Editing a nanobody against a DUF2200 family protein

Target, a DUF2200 family protein from Bacillota: MTSNERVYNYTFSSIYKNYVNKVERKDKPVEQLDALLKWLTELNDNELAEYKQNNATLREFFEAAPMNPRRKEIKGVVCGVRVEDIEDPLMQEIRYMDKIVDELARGKNFENIFR

Starting nanobody: QVQLQESGGGSVQAGGSLKLSCAASGRTFSFGYMGWFRQAPGQDREFVATINSGGDTDYADSVKGRFTISRDNAKNTGYLQMNSLKPEDTAVYYCAALSEDSTIPFEEDYYWGQGTQVTVSS

Co-folded model of the target and the binder:
């Protein structure tokens, strides 16, 4: 397995723009994306808004955020990777985020994306 | 299964240029992220460049200003223009790609090409 350090150095703001594009392409409201992100990270609106615009890396973002303990109930496969089986703690946090955004984009019932 | 095929490799003298191409074979595959990696003998595969579907690029420090990644979405093809080549650029160059549904370029999720040799002689 190659180093994941490049992933950790992407900024949250750049990944957020990608998420907005993905969910809007599937006709999902950005308000639902933001609600899932707040649930996952336990950030408030002001904190999340700051991260959407600053240069925090994914490492810095996940190190600062409190993180919902129910995120450990997120299970399943994204792009051939089963999120509950990921050993690197930081990579697992990033994959939890990616999984719930993918569920939104794929049309899973919004209330069932929350765990 | 998606398969990626690189082309454009070869031998060139230092200071020269090459342009690599990467095409997806198979049915409908649209690149989300595409990138180039390289591996010199006895070394680990290293990142060279990526480009996302919106055209945003990222480069390794060792190639900034000399290499340019680009893509042609209509042809479902990516390119790496390599200028001012140095002997240390000698490596097998691999194309890597993620589907358009991917938003984070996790390296373990890439589809990989088989590689094309680039040799830069002094």
């Amino acid at each position: 397995m190659t180093s994941n350090e490049r992933v950790y150095n992407y900024t949250f703001s750049s990944i957020y723009k990608n998420y907005v594009n993905k969910v809007e392409r599937k006709d999902k409201p950005v308000e639902q994306l933001d609600a899932l992100l707040k649930w996952l990270t336990e950030l408030n609106d002001n904190e999340l808004a700051e991260y959407k615009q600053n240069n925090a890396t994914l490492r810095e973002f996940f190190e600062a955020a409190p993180m919902n303990p129910r995120r450990k109930e997120i299970k399943g496969v994204v792009c051939g990777v089963r999120v509950e089986d990921i050993e690197d703690p930081l990579m697992q946090e990033i994959r939890y985020m990616d999984k719930i955004v993918d569920e939104l984009a794929r049309g899973k019932n919004f209330e069932n994306i929350f765990r | 299964q998606v398969q990626l095929q690189e082309s454009g490799g070869g031998s060139v003298q230092a200071g020269g240029s090459l342009k690599l191409s990467c095409a997806a074979s198979g049915r409908t595959f649209s690149f989300g992220y595409m990138g180039w990696f390289r591996q010199a003998p006895g070394q680990d595969r290293e990142f060279v460049a990526t480009i996302n579907s919106g055209g945003d690029t990222d480069y390794a420090d060792s190639v900034k200003g000399r290499f340019t990644i680009s893509r042609d979405n209509a042809k479902n093809t990516g390119y790496l223009q390599m200028n001012s080549l140095k002997p240390e650029d000698t490596a097998v160059y691999y194309c890597a790609a993620l589907s358009e549904d991917s938003t984070i370029p996790f390296e373990e999720d890439y589809y990989w090409g088989q590689g094309t040799q680039v040799t830069v002689s002094s």

The structures and the effects on binding described here are all computed predictions, not measurements.

1. With Ile104Met, in the binder's CDR3 loop, predicted binding suffers. Isoleucine rests against target Ile15 and Asp98, and methionine also reaches Leu58 and Ile94, but binder Glu108 loses its salt bridge to target Arg95. A longer, more flexible side chain may fit less well even while touching more. The edit is dropped.

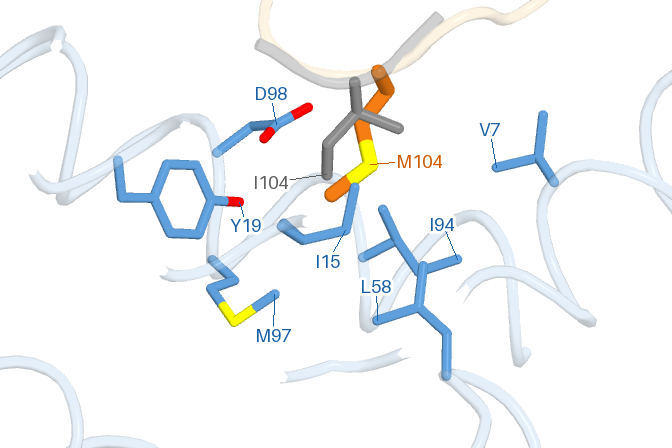
Ile104Met beside target Ile15, Leu58, Ile94 and Asp98, with the old side chain gray, the new one orange and target residues blue. Here and below, any dashes link polar atoms that lie close in one sampled model; the discussion ignores those that don't recur across predictions.

2. The CDR3 mutant Phe106Leu is predicted to lower affinity. Phenylalanine lies against target Val7, Met91, Ile94, Arg95 and Asp98, whereas leucine misses Ile94 and Asp98. The broad ring probably covers this partly hydrophobic surface better, and Phe106 stays.

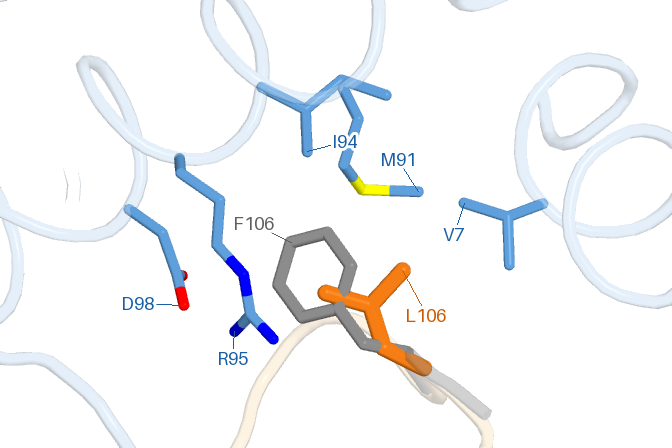
Phe106Leu with target Val7, Met91, Ile94, Arg95 and Asp98.

3. When Asp101Pro is tried in CDR3, modelled binding drops. The backbone hydrogen bond to target Lys22 survives, and binder Glu100 even gains a salt bridge to target Arg25, so the contacts do not explain the loss. Proline may constrain the loop unfavorably. The parent sequence is kept.

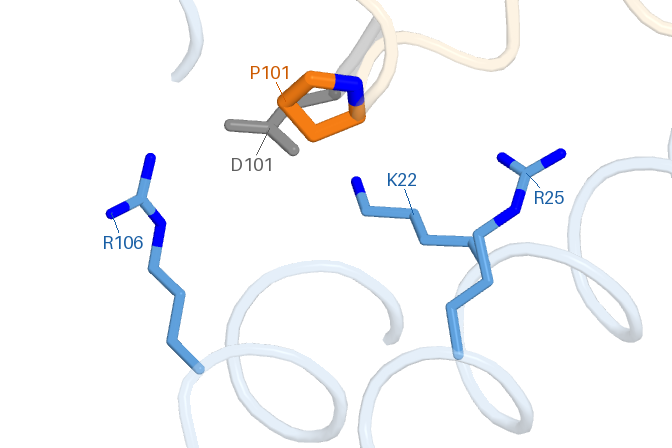
Asp101Pro with target Lys22, Arg25 and Arg106.

4. The expectation is that Pro105Val, in CDR3, greatly weakens binding. Proline sits against target Tyr10, while the valine mutant cannot be placed reliably on the target. Both residues are nonpolar, which suggests that proline's ring matters for shaping the loop. Pro105 is retained.

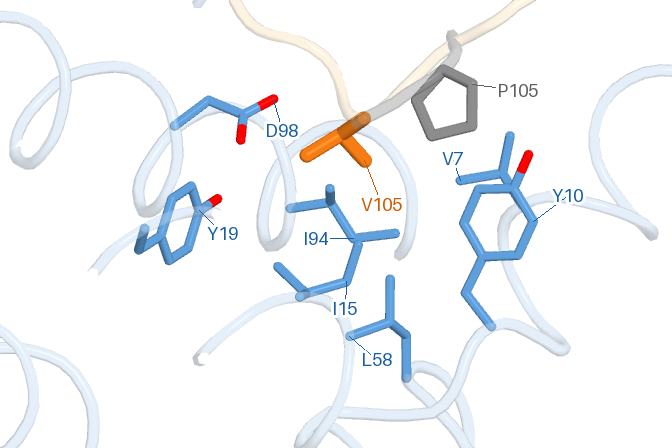
Pro105Val with target Val7, Tyr10 and Ile15.

5. As for Asp101Asn, predicted binding is essentially unaffected. Asparagine keeps the backbone hydrogen bond to target Lys22 and adds a hydrogen bond to Arg25. The negative charge seems dispensable here, but the new bond brings no clear benefit, so the parent sequence stands.

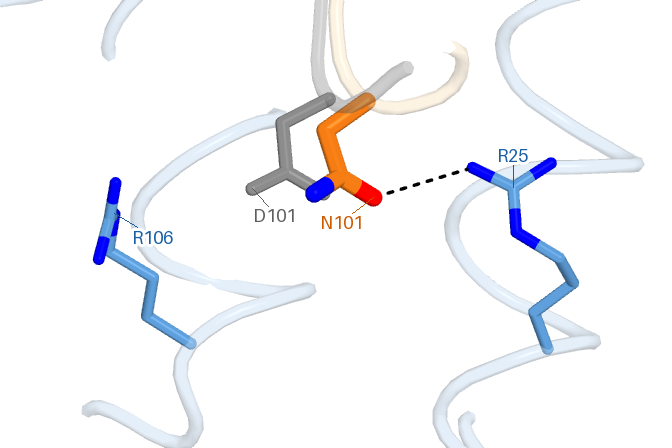
Asp101Asn with target Arg25 and Arg106.

6. Mutant Ile104Trp is predicted to lower affinity sharply. Where isoleucine nestles against target Ile15 and Asp98, tryptophan leaves the nanobody without a dependable bound arrangement. Its double ring is probably too bulky for the space, and the edit is discarded.

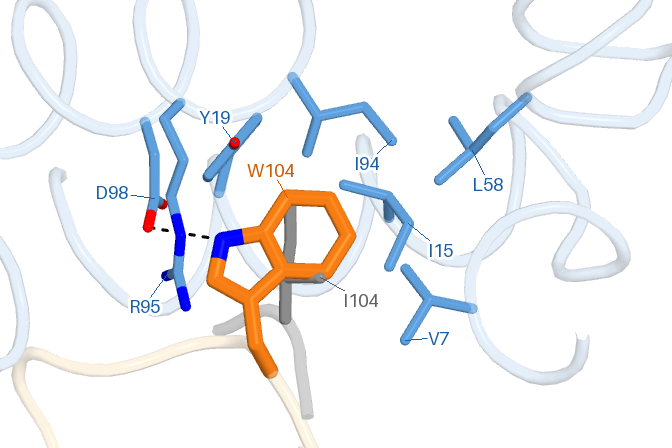
Ile104Trp with target Ile15, Tyr19, Leu58, Ile94 and Asp98.

7. When Phe31Asp in CDR1 and Asn52Asp in CDR2 are tried together, modelled binding rises greatly. Phe31 has no lasting contact, but Asp31 lies against target Arg25 and pairs with its positive charge. Asn52 only grazes target Asn18, whereas Asp52 presses against it and forms a hydrogen bond. Binder Ser53 also gains hydrogen bonds to Asn18, as binder Tyr33 and Thr103 lose theirs. Neither edit can be credited alone, and both enter the parent sequence.

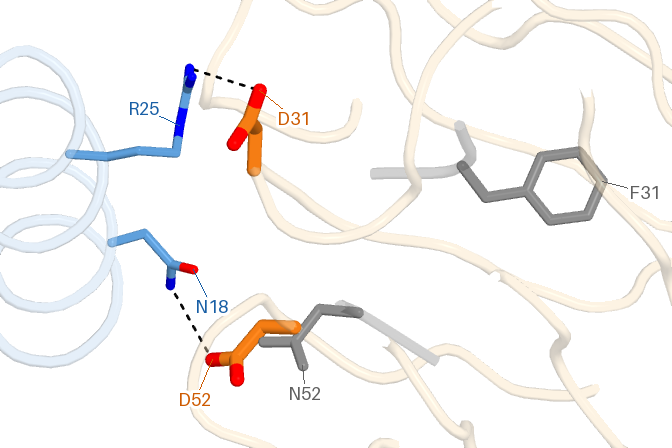
Phe31Asp and Asn52Asp with target Asn18 and Arg25.

8. The prediction is that Ser102Ala, in CDR3, leaves binding about the same. Serine's hydrogen bond to target Asp98 disappears, and alanine makes only faint contact. New hydrogen bonds may compensate, from binder Thr103 to target Lys22 and from the binder's Ile104 backbone to target Asp98. The edit is not kept.

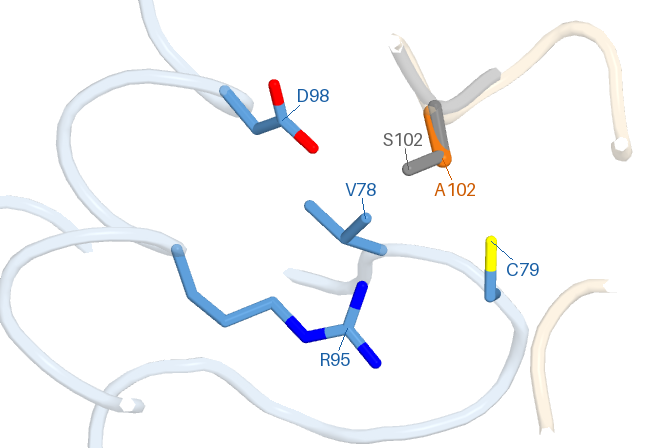
Ser102Ala with target Val78, Cys79, Arg95 and Asp98.

9. With Ser99Thr and Ile104Lys together in CDR3, predicted binding suffers badly. In the parent sequence, Ser99 brushes target Cys79, and Ile104 meets target Ile15, Ile94 and Asp98. The mutant yields no trustworthy complex. Burying a long, charged lysine beside nonpolar residues is a plausible cause, though the two effects cannot be separated. Neither edit is retained.

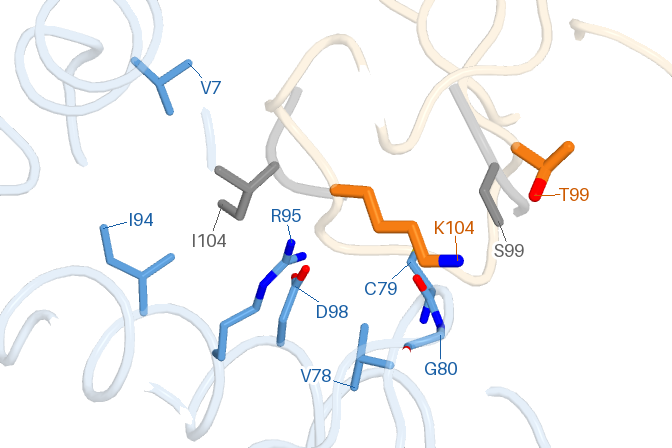
Ser99Thr and Ile104Lys laid onto the parent's pose, with target Cys79, Ile94 and Asp98.

10. Mutant Ile104Val is predicted to enhance affinity. Valine keeps isoleucine's contacts with target Ile15, Ile94 and Asp98, adds Leu58, and makes a backbone hydrogen bond to Asp98. Binder Ser102 switches its hydrogen bond from target Asp98 to Arg95, while binder Ser30 and Asp101 gain hydrogen bonds to target Arg25 and Cys79, respectively. A smaller branched side chain may let the loop settle closer, consistent with the poorer predictions for methionine and tryptophan. Val104 joins the parent sequence.

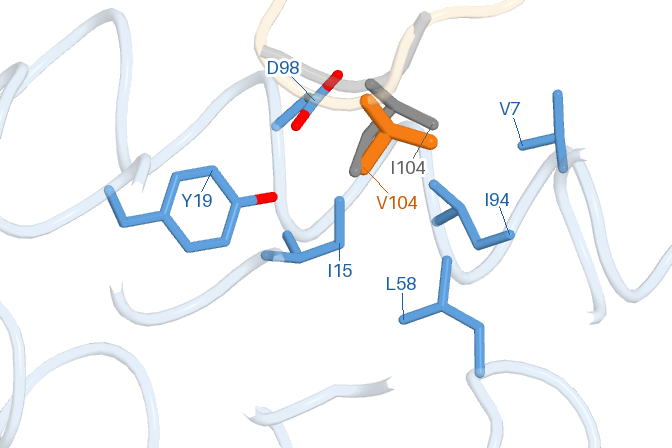
Ile104Val with target Ile15, Leu58, Ile94 and Asp98.

11. When Ser102Asn is tried, modelled binding drops steeply. Serine's hydrogen bond to target Arg95 gives way to glancing contacts. Binder Asp101 loses its bond to the target's Cys79 backbone, and binder Val104 no longer reaches target Leu58. Since alanine is tolerated here, asparagine's extra bulk is a likelier cause than the missing hydroxyl. Ser102 stays.

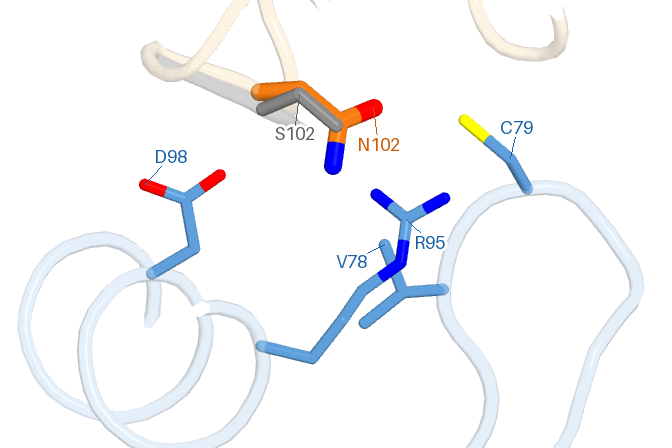
Ser102Asn with target Val78, Cys79, Arg95 and Asp98.

12. Ser102Ala, now alongside Val104, is expected to leave binding unchanged. Alanine gives up the hydrogen bond to target Arg95 and only skims the nearby surface. Small size again appears to matter more than hydrogen bonding, and the parent sequence is kept.

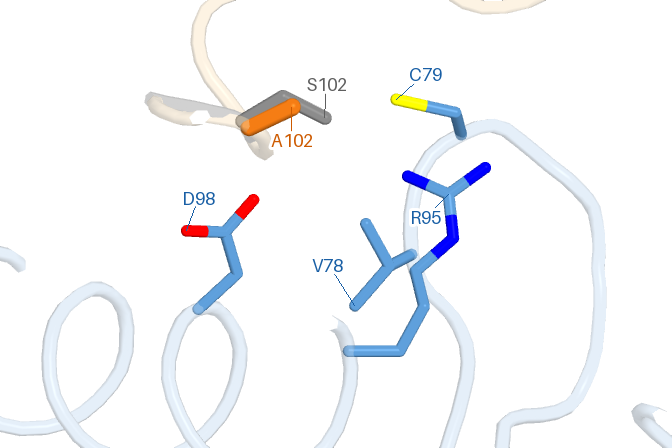
Ser102Ala beside target Val78, Cys79, Arg95 and Asp98.

13. In the case of Glu108Ser, in CDR3, predicted binding is about the same. The short, neutral serine loses the salt bridge to target Arg95, and binder Ser30 loses its backbone bond to target Arg25. Binder Asp109 also pairs with Arg95, which may make the glutamate dispensable. The edit is not adopted.

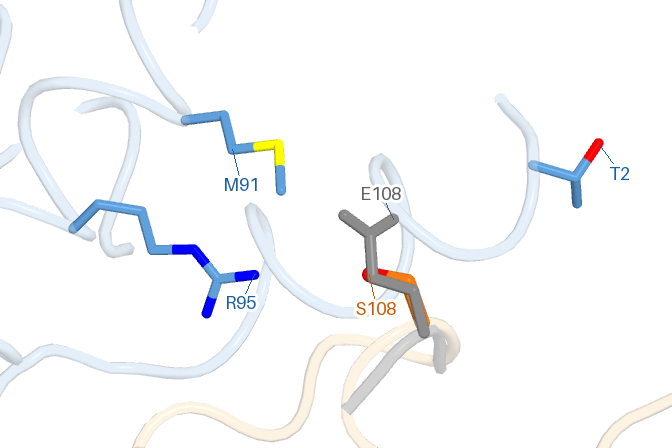
Glu108Ser with target Thr2, Met91 and Arg95.

14. The mutant combining Tyr33Trp in CDR1 with Asp101Arg in CDR3 is predicted to preserve affinity. Tryptophan leans on target Tyr10 and Asn18, as tyrosine does. In the parent sequence, Asp101 forms a salt bridge with target Arg106 but lies near the like-charged target Asp102. Arginine touches both and faces a like charge in Arg106, perhaps trading one repulsion for another. Binder Glu107 also gains a salt bridge to target Arg6. The edits could mask each other, and neither is carried forward.

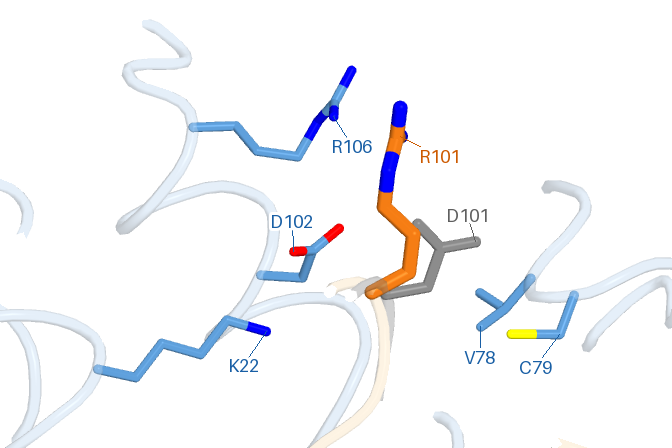
Asp101Arg with target Cys79, Asp102 and Arg106.

15. When Gly54Ser in CDR2 and Thr103Leu in CDR3 are tried together, modelled binding drops sharply. Ser54 turns a faint contact with target Asn21 into a hydrogen bond. Leu103 keeps threonine's contacts with target Asn18 and Tyr19 and adds Lys22, but binder positions 103 and 104 both lose their backbone hydrogen bonds to target Asp98. Leucine may displace the loop, although replacing glycine could also be costly. Both edits are discarded.

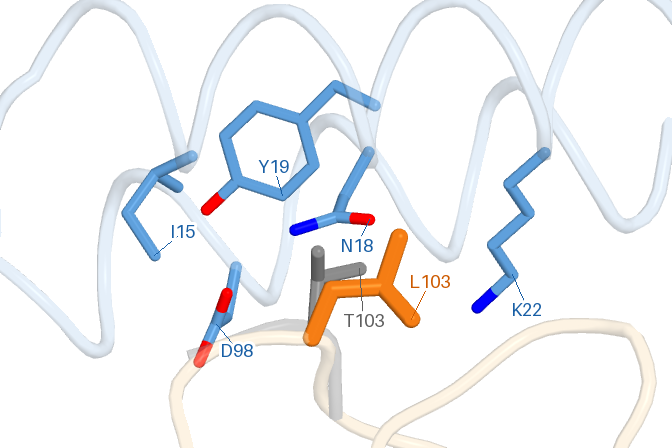
Thr103Leu with target Asn18, Tyr19, Lys22 and Asp98.

16. The expectation is that Phe29Leu, in CDR1, strengthens binding. Neither side chain makes a persistent contact with the target, so the contacts offer no explanation. An indirect effect on the shape of CDR1 is possible. Leu29 enters the parent sequence.

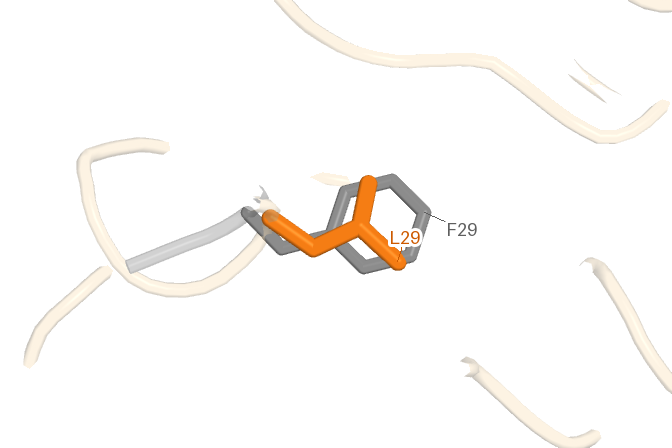
Phe29Leu, with no target residue close enough to be drawn.

17. With Asp101Ser, predicted binding is essentially unaffected. The salt bridge to target Arg106 becomes a hydrogen bond, and binder Ser102 loses its bond to target Arg95. Removing the negative charge beside target Asp102 may offset these losses. The parent sequence stands.

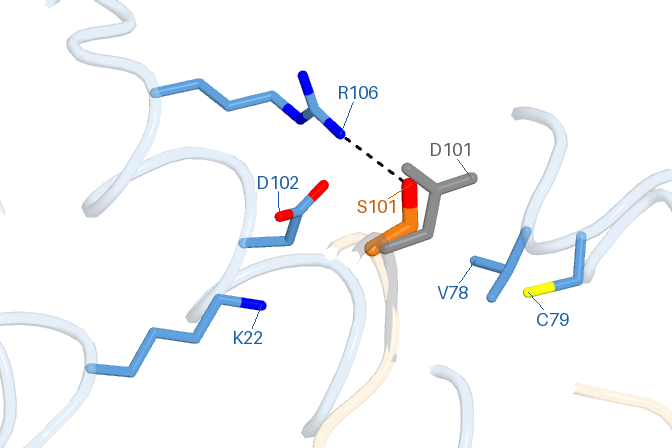
Asp101Ser with target Cys79, Asp102 and Arg106.

The best design overall carries Phe29Leu, Phe31Asp, Asn52Asp and Ile104Val. Its interface is modelled with confidence, and its predicted binding is far better than that of the starting nanobody.

Final sequence: QVQLQESGGGSVQAGGSLKLSCAASGRTLSDGYMGWFRQAPGQDREFVATIDSGGDTDYADSVKGRFTISRDNAKNTGYLQMNSLKPEDTAVYYCAALSEDSTVPFEEDYYWGQGTQVTVSS

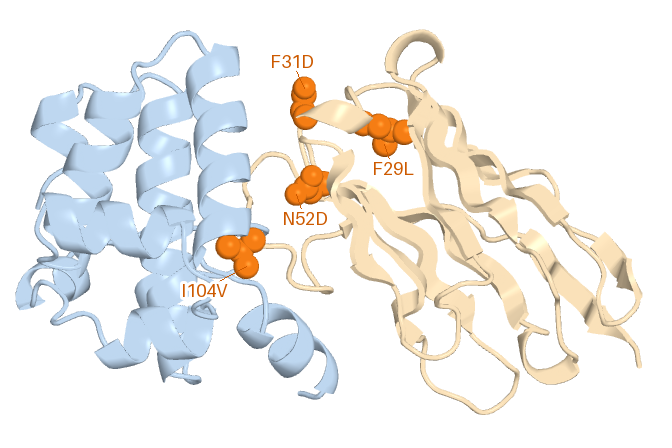
The whole final complex, with the target pale blue, the binder pale orange and the side chains that differ from the start as orange spheres.

Against this target, the predictions favor a closely fitting CDR3. Binder Thr103 and Val104 hydrogen-bond through their backbones to target Asp98, and position 104 does best with a compact, branched, nonpolar side chain against target Ile15 and Ile94. Proline is preferred at 105, against target Tyr10, and phenylalanine at 106, across target Val7, Met91 and Ile94. Binder position 102 should stay as small as serine or alanine.

Around this core, the predictions favor binder Asp31 and Asp52 as a pair, facing target Arg25 and Asn18, and leucine at 29 for reasons the contacts do not reveal. Binder Glu108 and Asp109 pair with target Arg95, although serine serves about as well at 108, and position 101 accepts several polar side chains. The predictions argue against long or bulky residues at binder position 104, asparagine at 102, proline at 101, valine at 105, leucine at 106, and Gly54Ser combined with Thr103Leu.